Substitutions in a minibinder against a RusA-like resolvase

The starting design is an 80-residue minibinder that lays a strand along each side of a strand near the target's N-terminus and rests its third helix on the neighbouring surface. The target is a RusA-like resolvase from Rothia, or possibly one domain of it.

Target: MTLHPSETPPATITLKKTPHSKPILRWIPLDGKTLLSINRSNGTHWRTYRKNADEWKHAANHDIHQWKNEHPSHQIPTLTHAQIDIWIYKARRGRYDPANLYPTAKAIIDTYVQAGLLPDDNHEHLDGPHLHHGGFDKEAPGLLIVITPLHHQPEPPTHPQH

Starting design: DEITINLYFGGNKEEVDEAVKKLEKYLQIPEIKELVEKLIEIIKKYGRSKSKALIIKEVAKALDDFAWKNDYDVTLKPNQ

Modelled complex:
């Protein structure tokens, strides 16, 4: 018998007072949807893949509807530049590469862009999406979507003198 | 300045009590006290759960509401 402290790393919350825009934290539950991957599964018909992608677009539209109802203006924020990080909580365990789930992220982000969150999802407006393993969770699988407004372009690195 | 809160996920009763204790030191910062009280409520309510995602979901809701009310730039990194 070995007694070890819990080695589950803590979550980190960072708070910084700002006079500008506010970060956005959204949750989209898995609700039995299929996570789309750049690796096609054997035997997946294109219509099944398209149906699964449409389910993620519908989930994003549902989130937008709820998001609008959370604001007195009945509008979601409009940003010019943002970083988007997505933390993935899968229901089924197993090795995977989070980056391979980009098609799921794209379905969601395209839907947010169409709703007006950003002018476009290209490099001029979007840093990311950055896909992260959040965990394996049978009780509450889903996606944490962290949208961080960016107010300036990155500066060039400061060089050491000669 | 930047404030960093490490949120521990609990587990058994002793681990929940310790996670709450680690949050209680932030109650003395007036501008975030209500947020910290909410985080303590979340850990007391869900900290015995096997679902870390449920805790993260509830924490994200609390942080989003706080940011809208108080002009904070808020970041959540679930397993850093």
């Amino acid at each position: 018998m070995t007694l070890h402290p819990s080695e589950t790393p803590p979550a980190t919350i960072t708070l910084k007072k700002t006079p500008h825009s506010k970060p956005i934290l959204r949750w989209i539950p898995l609700d039995g949807k299929t996570l789309l991957s750049i690796n096609r599964s054997n035997g997946t018909h294109w219509r099944t893949y398209r149906k699964n992608a449409d389910e993620w677009k519908h989930a994003a539209n549902h989130d937008i509807h709820q998001w609008k109802n959370e604001h007195p203006s009945h509008q979601i924020p409009t940003l010019t530049h943002a970083q988007i990080d997505i933390w993935i909580y899968k229901a089924r365990r197993g090795r995977y590469d989070p980056a391979n789930l980009y098609p799921t992220a794209k379905a969601i982000i395209d839907t947010y862009v169409q709703a007006g969150l950003l002018p476009d999802d290209n490099h001029e407006h979007l840093d990311g999406p950055h896909l992260h393993h959040g965990g394996f969770d049978k009780e509450a699988p889903g996606l944490l979507i962290v949208i961080t407004p960016l107010h300036h372009q990155p500066e060039p690195p400061t060089h050491p003198q000669h | 300045d930047e404030i960093t809160i490490n949120l521990y996920f609990g587990g058994n009763k002793e681990e929940v009590d310790e996670a709450v204790k680690k949050l209680e030191k932030y109650l003395q910062i007036p501008e975030i006290k209500e947020l910290v009280e909410k985080l303590i409520e979340i850990i007391k309510k869900y900290g015995r759960s096997k679902s870390k995602a449920l805790i993260i979901k509830e924490v994200a809701k609390a942080l989003d509401d706080f940011a809208w009310k108080n002009d904070y730039d808020v970041t959540l990194k679930p397993n850093q």

The binder's strands pair with target residues A11 to K16, while helix 3 lies across the target's P23, L25, W27 and Y89. All structures and outcomes here are computed predictions, untested by experiment. Substitutions are always in the binder.

1. Problem: D64 in helix 3 touches target L25 and hydrogen-bonds to its backbone, close to the like charge of target E70. Is D64E a predicted improvement or a regression in binding? Solution: A large regression, so the starting design stays. The mutant cannot be placed reliably on the target, leaving no contacts to explain the result.

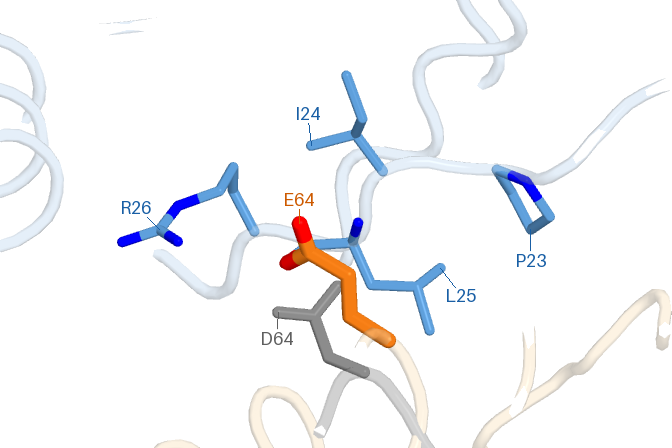
D64E beside target P23, I24, L25 and R26, with the old side chain gray, the new one orange and target residues blue. Dashes in these pictures mark polar contacts in a single prediction; the text follows the consensus of the predictions, so the two can differ.

2. Problem: V74 in strand 2 rests against target L15 and P23, L54 grazes the target loop around E139, and Q80 grazes target P10, T12 and W87. L54Q, V74Y and Q80K: keep or toss? Solution: Toss; predicted binding worsens greatly. The binder shifts, Y74 only brushes target T14 and L15, and Q54 and K80 find no steady partner. Tyrosine may be too bulky here, but its effect is not isolated.

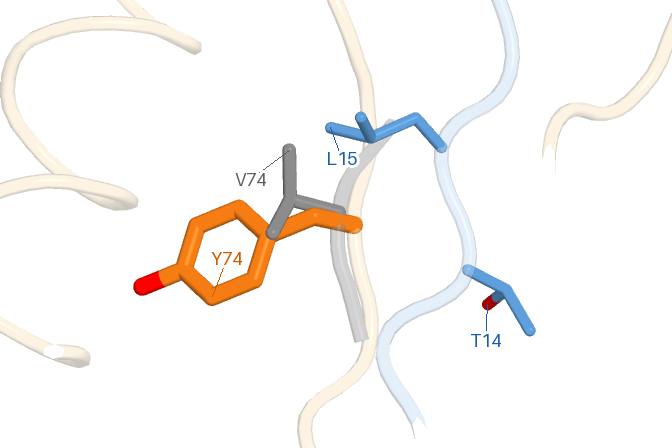
V74Y near target T14 and L15, with the old binder laid onto the new pose.

3. Problem: D73 in strand 2 pairs with the backbone of target K16 and touches target T18. If we introduce D73L, should we expect the binder to improve? Solution: Yes, a large improvement is expected, and D73L is carried forward. L73 keeps the backbone bond and settles against target P23, whose backbone gains a hydrogen bond from binder W68. Leucine probably suits the nonpolar proline ring better than a charged carboxylate does.

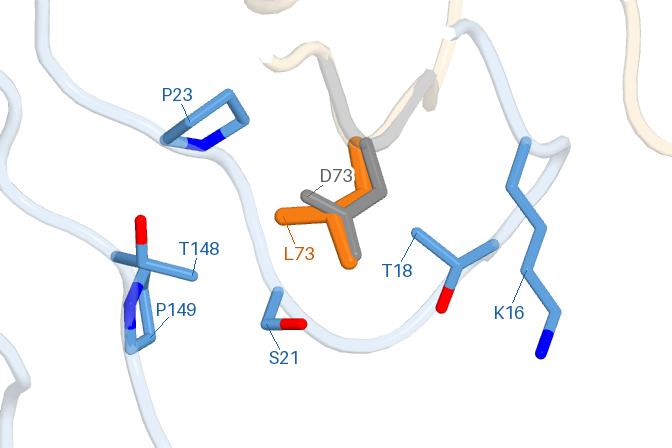
D73L among target K16, T18, S21 and P23.

4. Problem: In the binder's loops, F9 touches target P10 and A11, S49 hydrogen-bonds to target E139, and D71 bonds to the backbone of target T18 and forms a salt bridge with target K22. How does a mutant with F9Y, S49D and D71L compare with the best design so far in predicted affinity? Solution: It falls far short and is dropped. No dependable pose emerges. Placing an acid beside E139 and removing the charge that pairs with K22 are both plausible causes, though neither is tested alone.

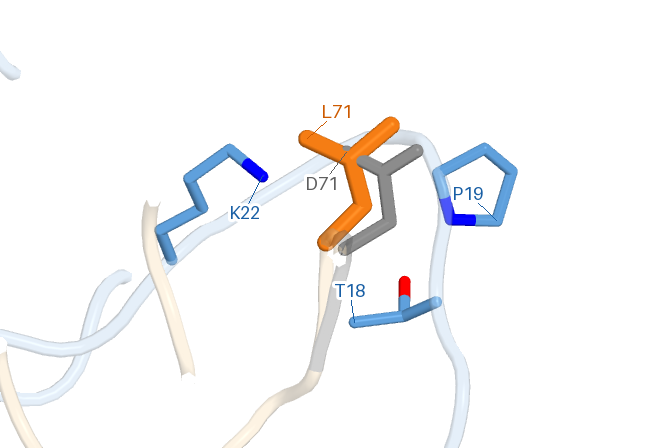
D71L near target T18, P19 and K22, with the mutant laid onto the earlier design's pose.

5. Problem: K57 in helix 3 lies against target W27. In modelled binding, is K57R an improvement or a regression over the best design so far? Solution: A large regression, so lysine stays. Arginine still meets W27, but binder W68 loses its hydrogen bonds to target K22 and P23. The broader side chain may nudge the helix, though the local contact does not explain so large a drop.

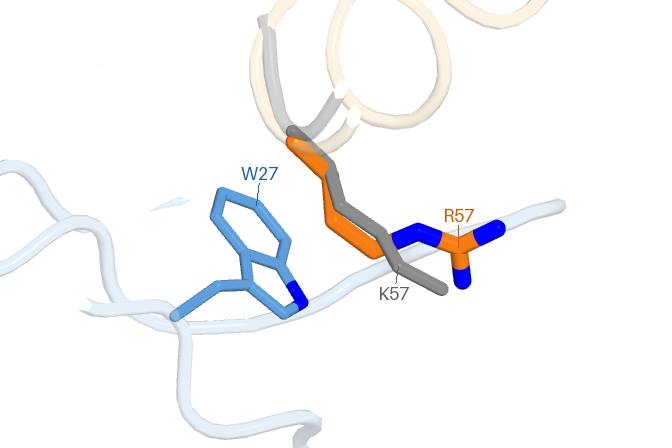
K57R beside target W27.

6. Problem: F9 touches target P10 and A11, F66 in helix 3 touches target L15, and Y72 in strand 2 covers target L15 to K17. F9A, F66V and Y72W: keep or toss? Solution: Toss; computed binding is much worse. W72 keeps the same partners, but A9 only grazes P10 and V66 has no steady contact. Shrinking the two phenylalanines probably costs nonpolar packing, although the substitutions cannot be judged separately.

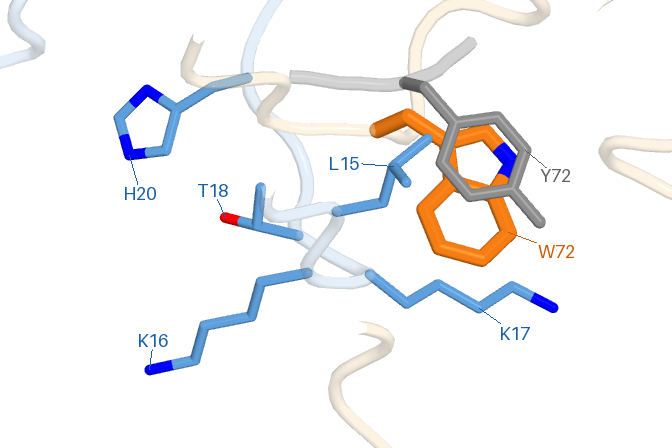
Y72W beside target L15, K16, K17, T18 and H20.

7. Problem: A53 in helix 3 nestles among target W27, Y89, D137 and A140, D64 bonds to the backbone of target L25, and P78 in the tail touches target W87, Y89 and L144. With A53T, D64E and P78I, should we expect improvement? Solution: No, expect a steep decline; none is kept. E64 gains a salt bridge with target R26 and I78 a backbone bond with target G134. However, T53 makes only glancing contact, and binder S49 and S51 lose their hydrogen bonds to target E139 and D137. Branched threonine may crowd that loop, though D64E also does badly alone.

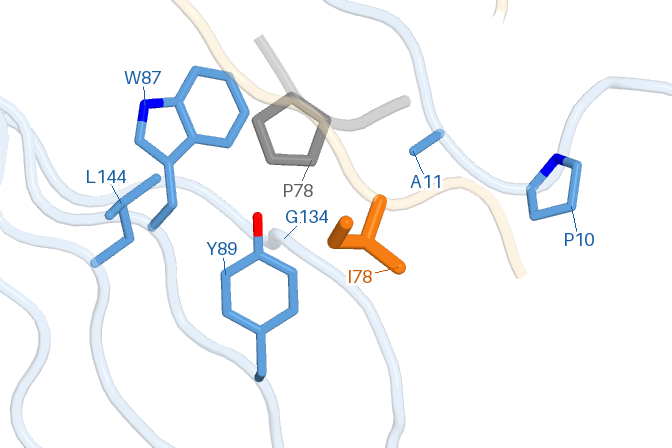
P78I among target W87, Y89, G134 and L144.

8. Problem: In that same niche, the backbone of A53 hydrogen-bonds to target D137. How does A53K compare with the best design so far in predicted affinity? Solution: It falls far short, and alanine stays. The pose shifts, K53 holds no steady contact, and binder S49 and S51 again let go of the target loop. Despite the nearby acids, a positive charge does not help, which suggests that the niche has room only for a small residue.

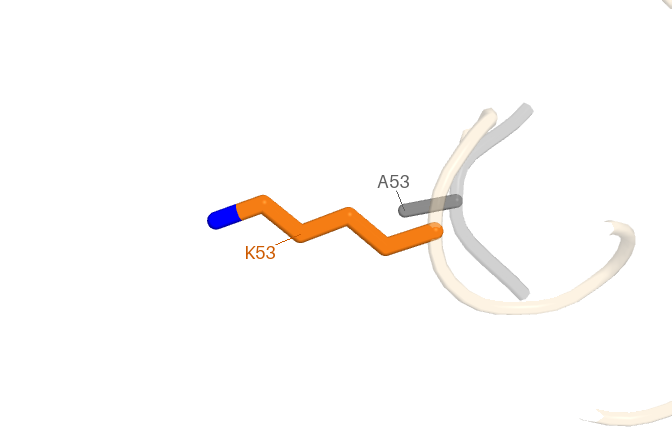
A53K, with the old binder laid onto the new pose and no target residue close enough to draw.

9. Problem: A60, midway along helix 3, sits against target L25. Is A60H an improvement or a regression in predicted binding? Solution: A large regression, so it is discarded. The mutant has no trustworthy placement. A methyl group probably lets the helix approach L25 more closely than a larger, polar ring can.

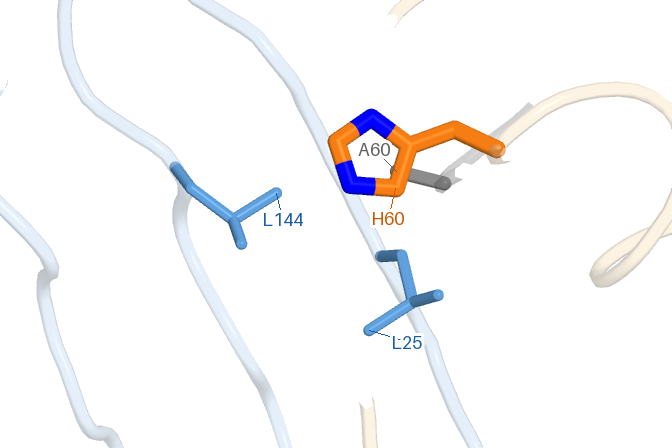
A60H near target L25 and L144.

10. Problem: L76 in strand 2 contacts target L144. L76I: keep or toss? Solution: Toss; modelled binding worsens. I76 meets target A11 and I13 instead, and although the binder's tail gains hydrogen bonds, binder S49 loses its bond to target E139. Branching nearer the backbone seems to redirect the packing even though size is unchanged.

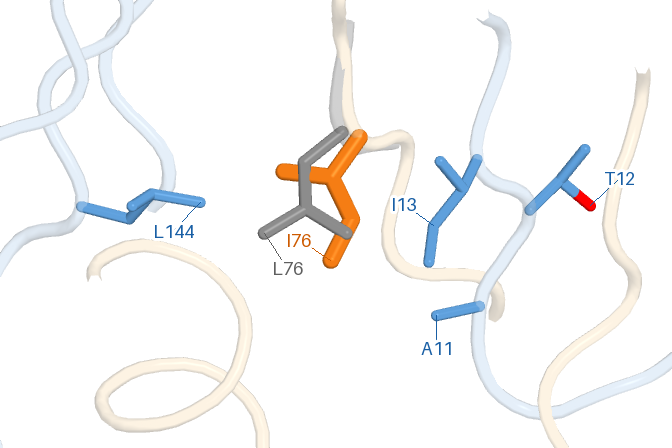
L76I among target A11, T12, I13 and L144.

11. Problem: L63 in helix 3 touches both I13 and L25 of the target. If we introduce L63M, should we expect tighter binding? Solution: No, expect a large decline; leucine stays. M63 retains only I13, and binder W68 loses its bond to the backbone of target P23. Leucine's forked end may bridge the two target side chains better than flexible methionine.

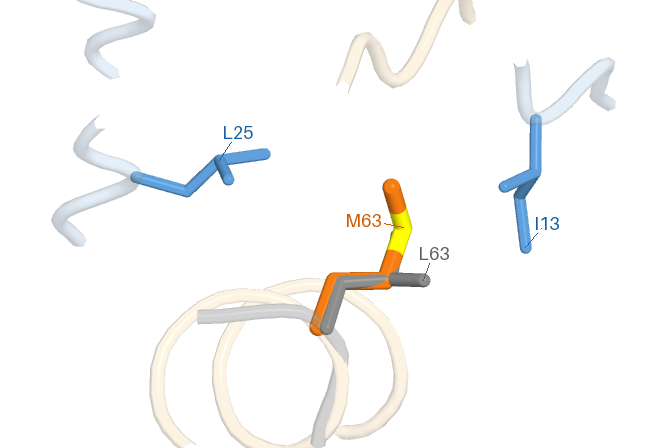
L63M with target I13 and L25.

12. Problem: N6 in strand 1 touches target P9, while K13 in helix 1 and D65 in helix 3 make no steady target contact. How does a mutant with N6Q, K13S and D65E compare in predicted affinity? Solution: It outperforms the best design so far, and all three are carried forward. Q6 touches target P10 and hydrogen-bonds to target T12, while S13 and E65 remain off the interface. Glutamine's longer reach is a possible reason, but the credit belongs to the set.

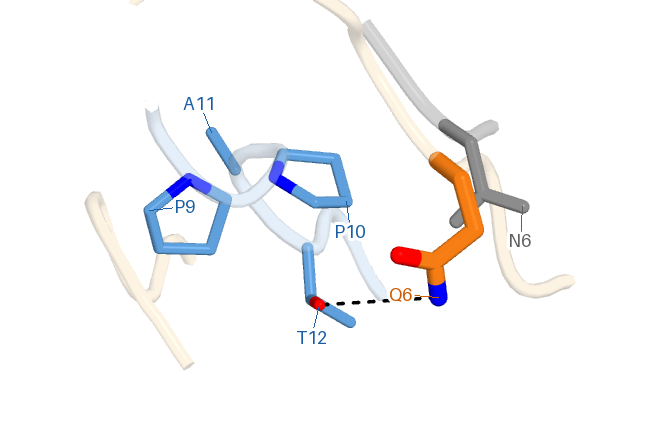
N6Q beside target P9, P10, A11 and T12.

13. Problem: L35 in helix 2 leans on target L15. In computed binding, is L35R an improvement or a regression? Solution: A large regression, so leucine stays. The mutant's position on the target is uncertain. A charge in this nonpolar spot may disturb either the interface or the binder's own fold.

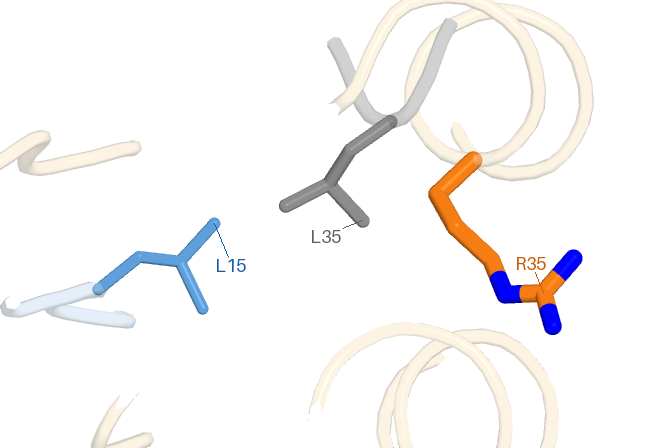
L35R near target L15.

14. Problem: L73 pairs with the backbone of target K16 and touches target T18 and P23. L73D, restoring the original residue: keep or toss? Solution: Toss; predicted binding worsens. Aspartate retains the K16 bond and the T18 contact but gives up P23. This supports the inference that nonpolar contact with that proline matters.

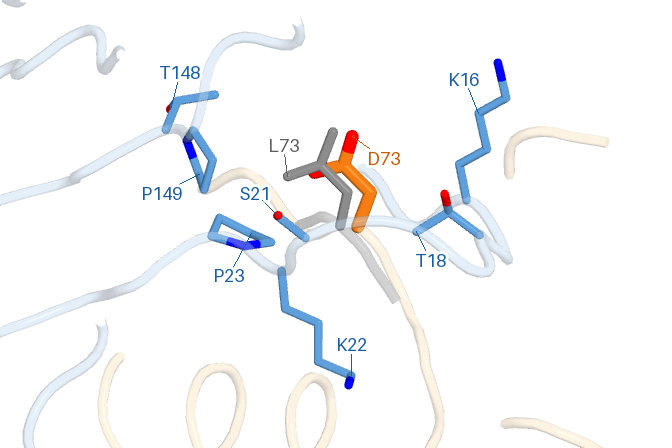
L73D among target K16, T18, K22 and P23.

15. Problem: G11, in the loop after strand 1, has no steady target contact. If we introduce G11E, should we expect the binder to improve? Solution: Yes, improvement is expected, and G11E is kept. E11 only brushes target T8, while binder N79 gains a backbone bond with target P10 and binder Q80 meets target T12; some packing elsewhere is lost. The direct contact does not explain the gain, though replacing glycine may steady the loop.

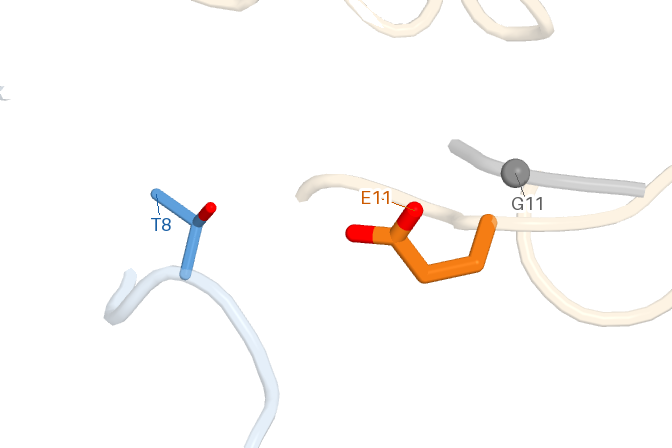
G11E near target T8.

16. Problem: F9, in the same loop, now spreads across target T8, P9, P10 and A11. How does F9L compare with the best design so far in predicted affinity? Solution: It falls short, and phenylalanine stays. L9 makes no lasting contact, and binder N79 loses its backbone bond with P10. The broad aromatic ring probably covers this proline-rich stretch in a way leucine cannot.

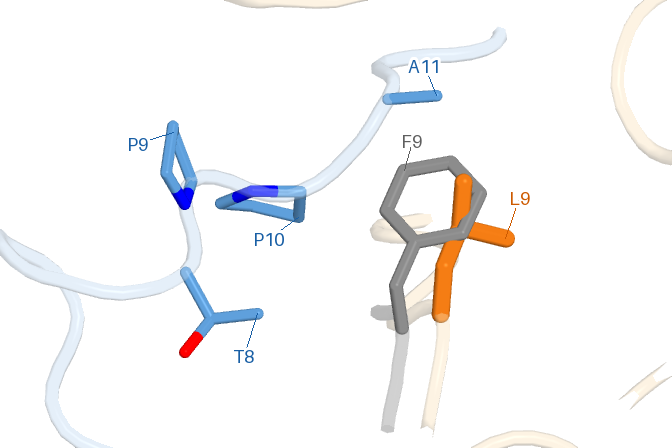
F9L beside target T8, P9, P10 and A11.

The best design overall is mutant 15, which carries N6Q, G11E, K13S, D65E and D73L and is predicted to bind far better than the starting design.

Final design: DEITIQLYFGENSEEVDEAVKKLEKYLQIPEIKELVEKLIEIIKKYGRSKSKALIIKEVAKALDEFAWKNDYLVTLKPNQ

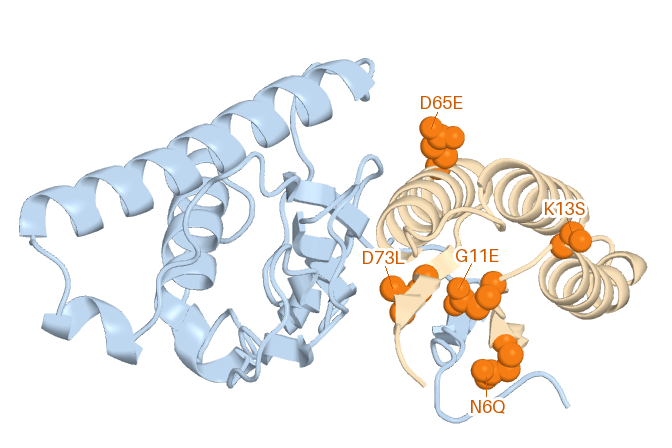
The final complex, with the target pale blue, the binder pale orange and the side chains that differ from the start as orange spheres.

For this target, the predictions favor a binder that pairs with both edges of target strand A11 to K16, using the backbones of binder positions 3, 5 and 7 on one side and 73, 75 and 77 on the other. Around that pairing they favor nonpolar side chains of particular shapes: leucine at 73 against target P23, leucine at 76 against target L144, and phenylalanine at 9 over target T8 to A11. Glutamate is preferred to glycine at 11, and glutamine at 6 is supported only as part of a group.

Along helix 3, they favor alanine at 53 and 60, lysine at 57 against target W27, leucine at 63 between target I13 and L25, and aspartate at 64. The best design also retains serines at 49 and 51 for the target's acidic loop and aspartate at 71 for target K22, although none of these is tested alone. The predictions argue against larger residues at 53 and 60, arginine at 35 and aspartate at 73. They also caution against assuming that a conservative substitution is safe, since K57R, L63M, D64E and L76I each weaken modelled binding.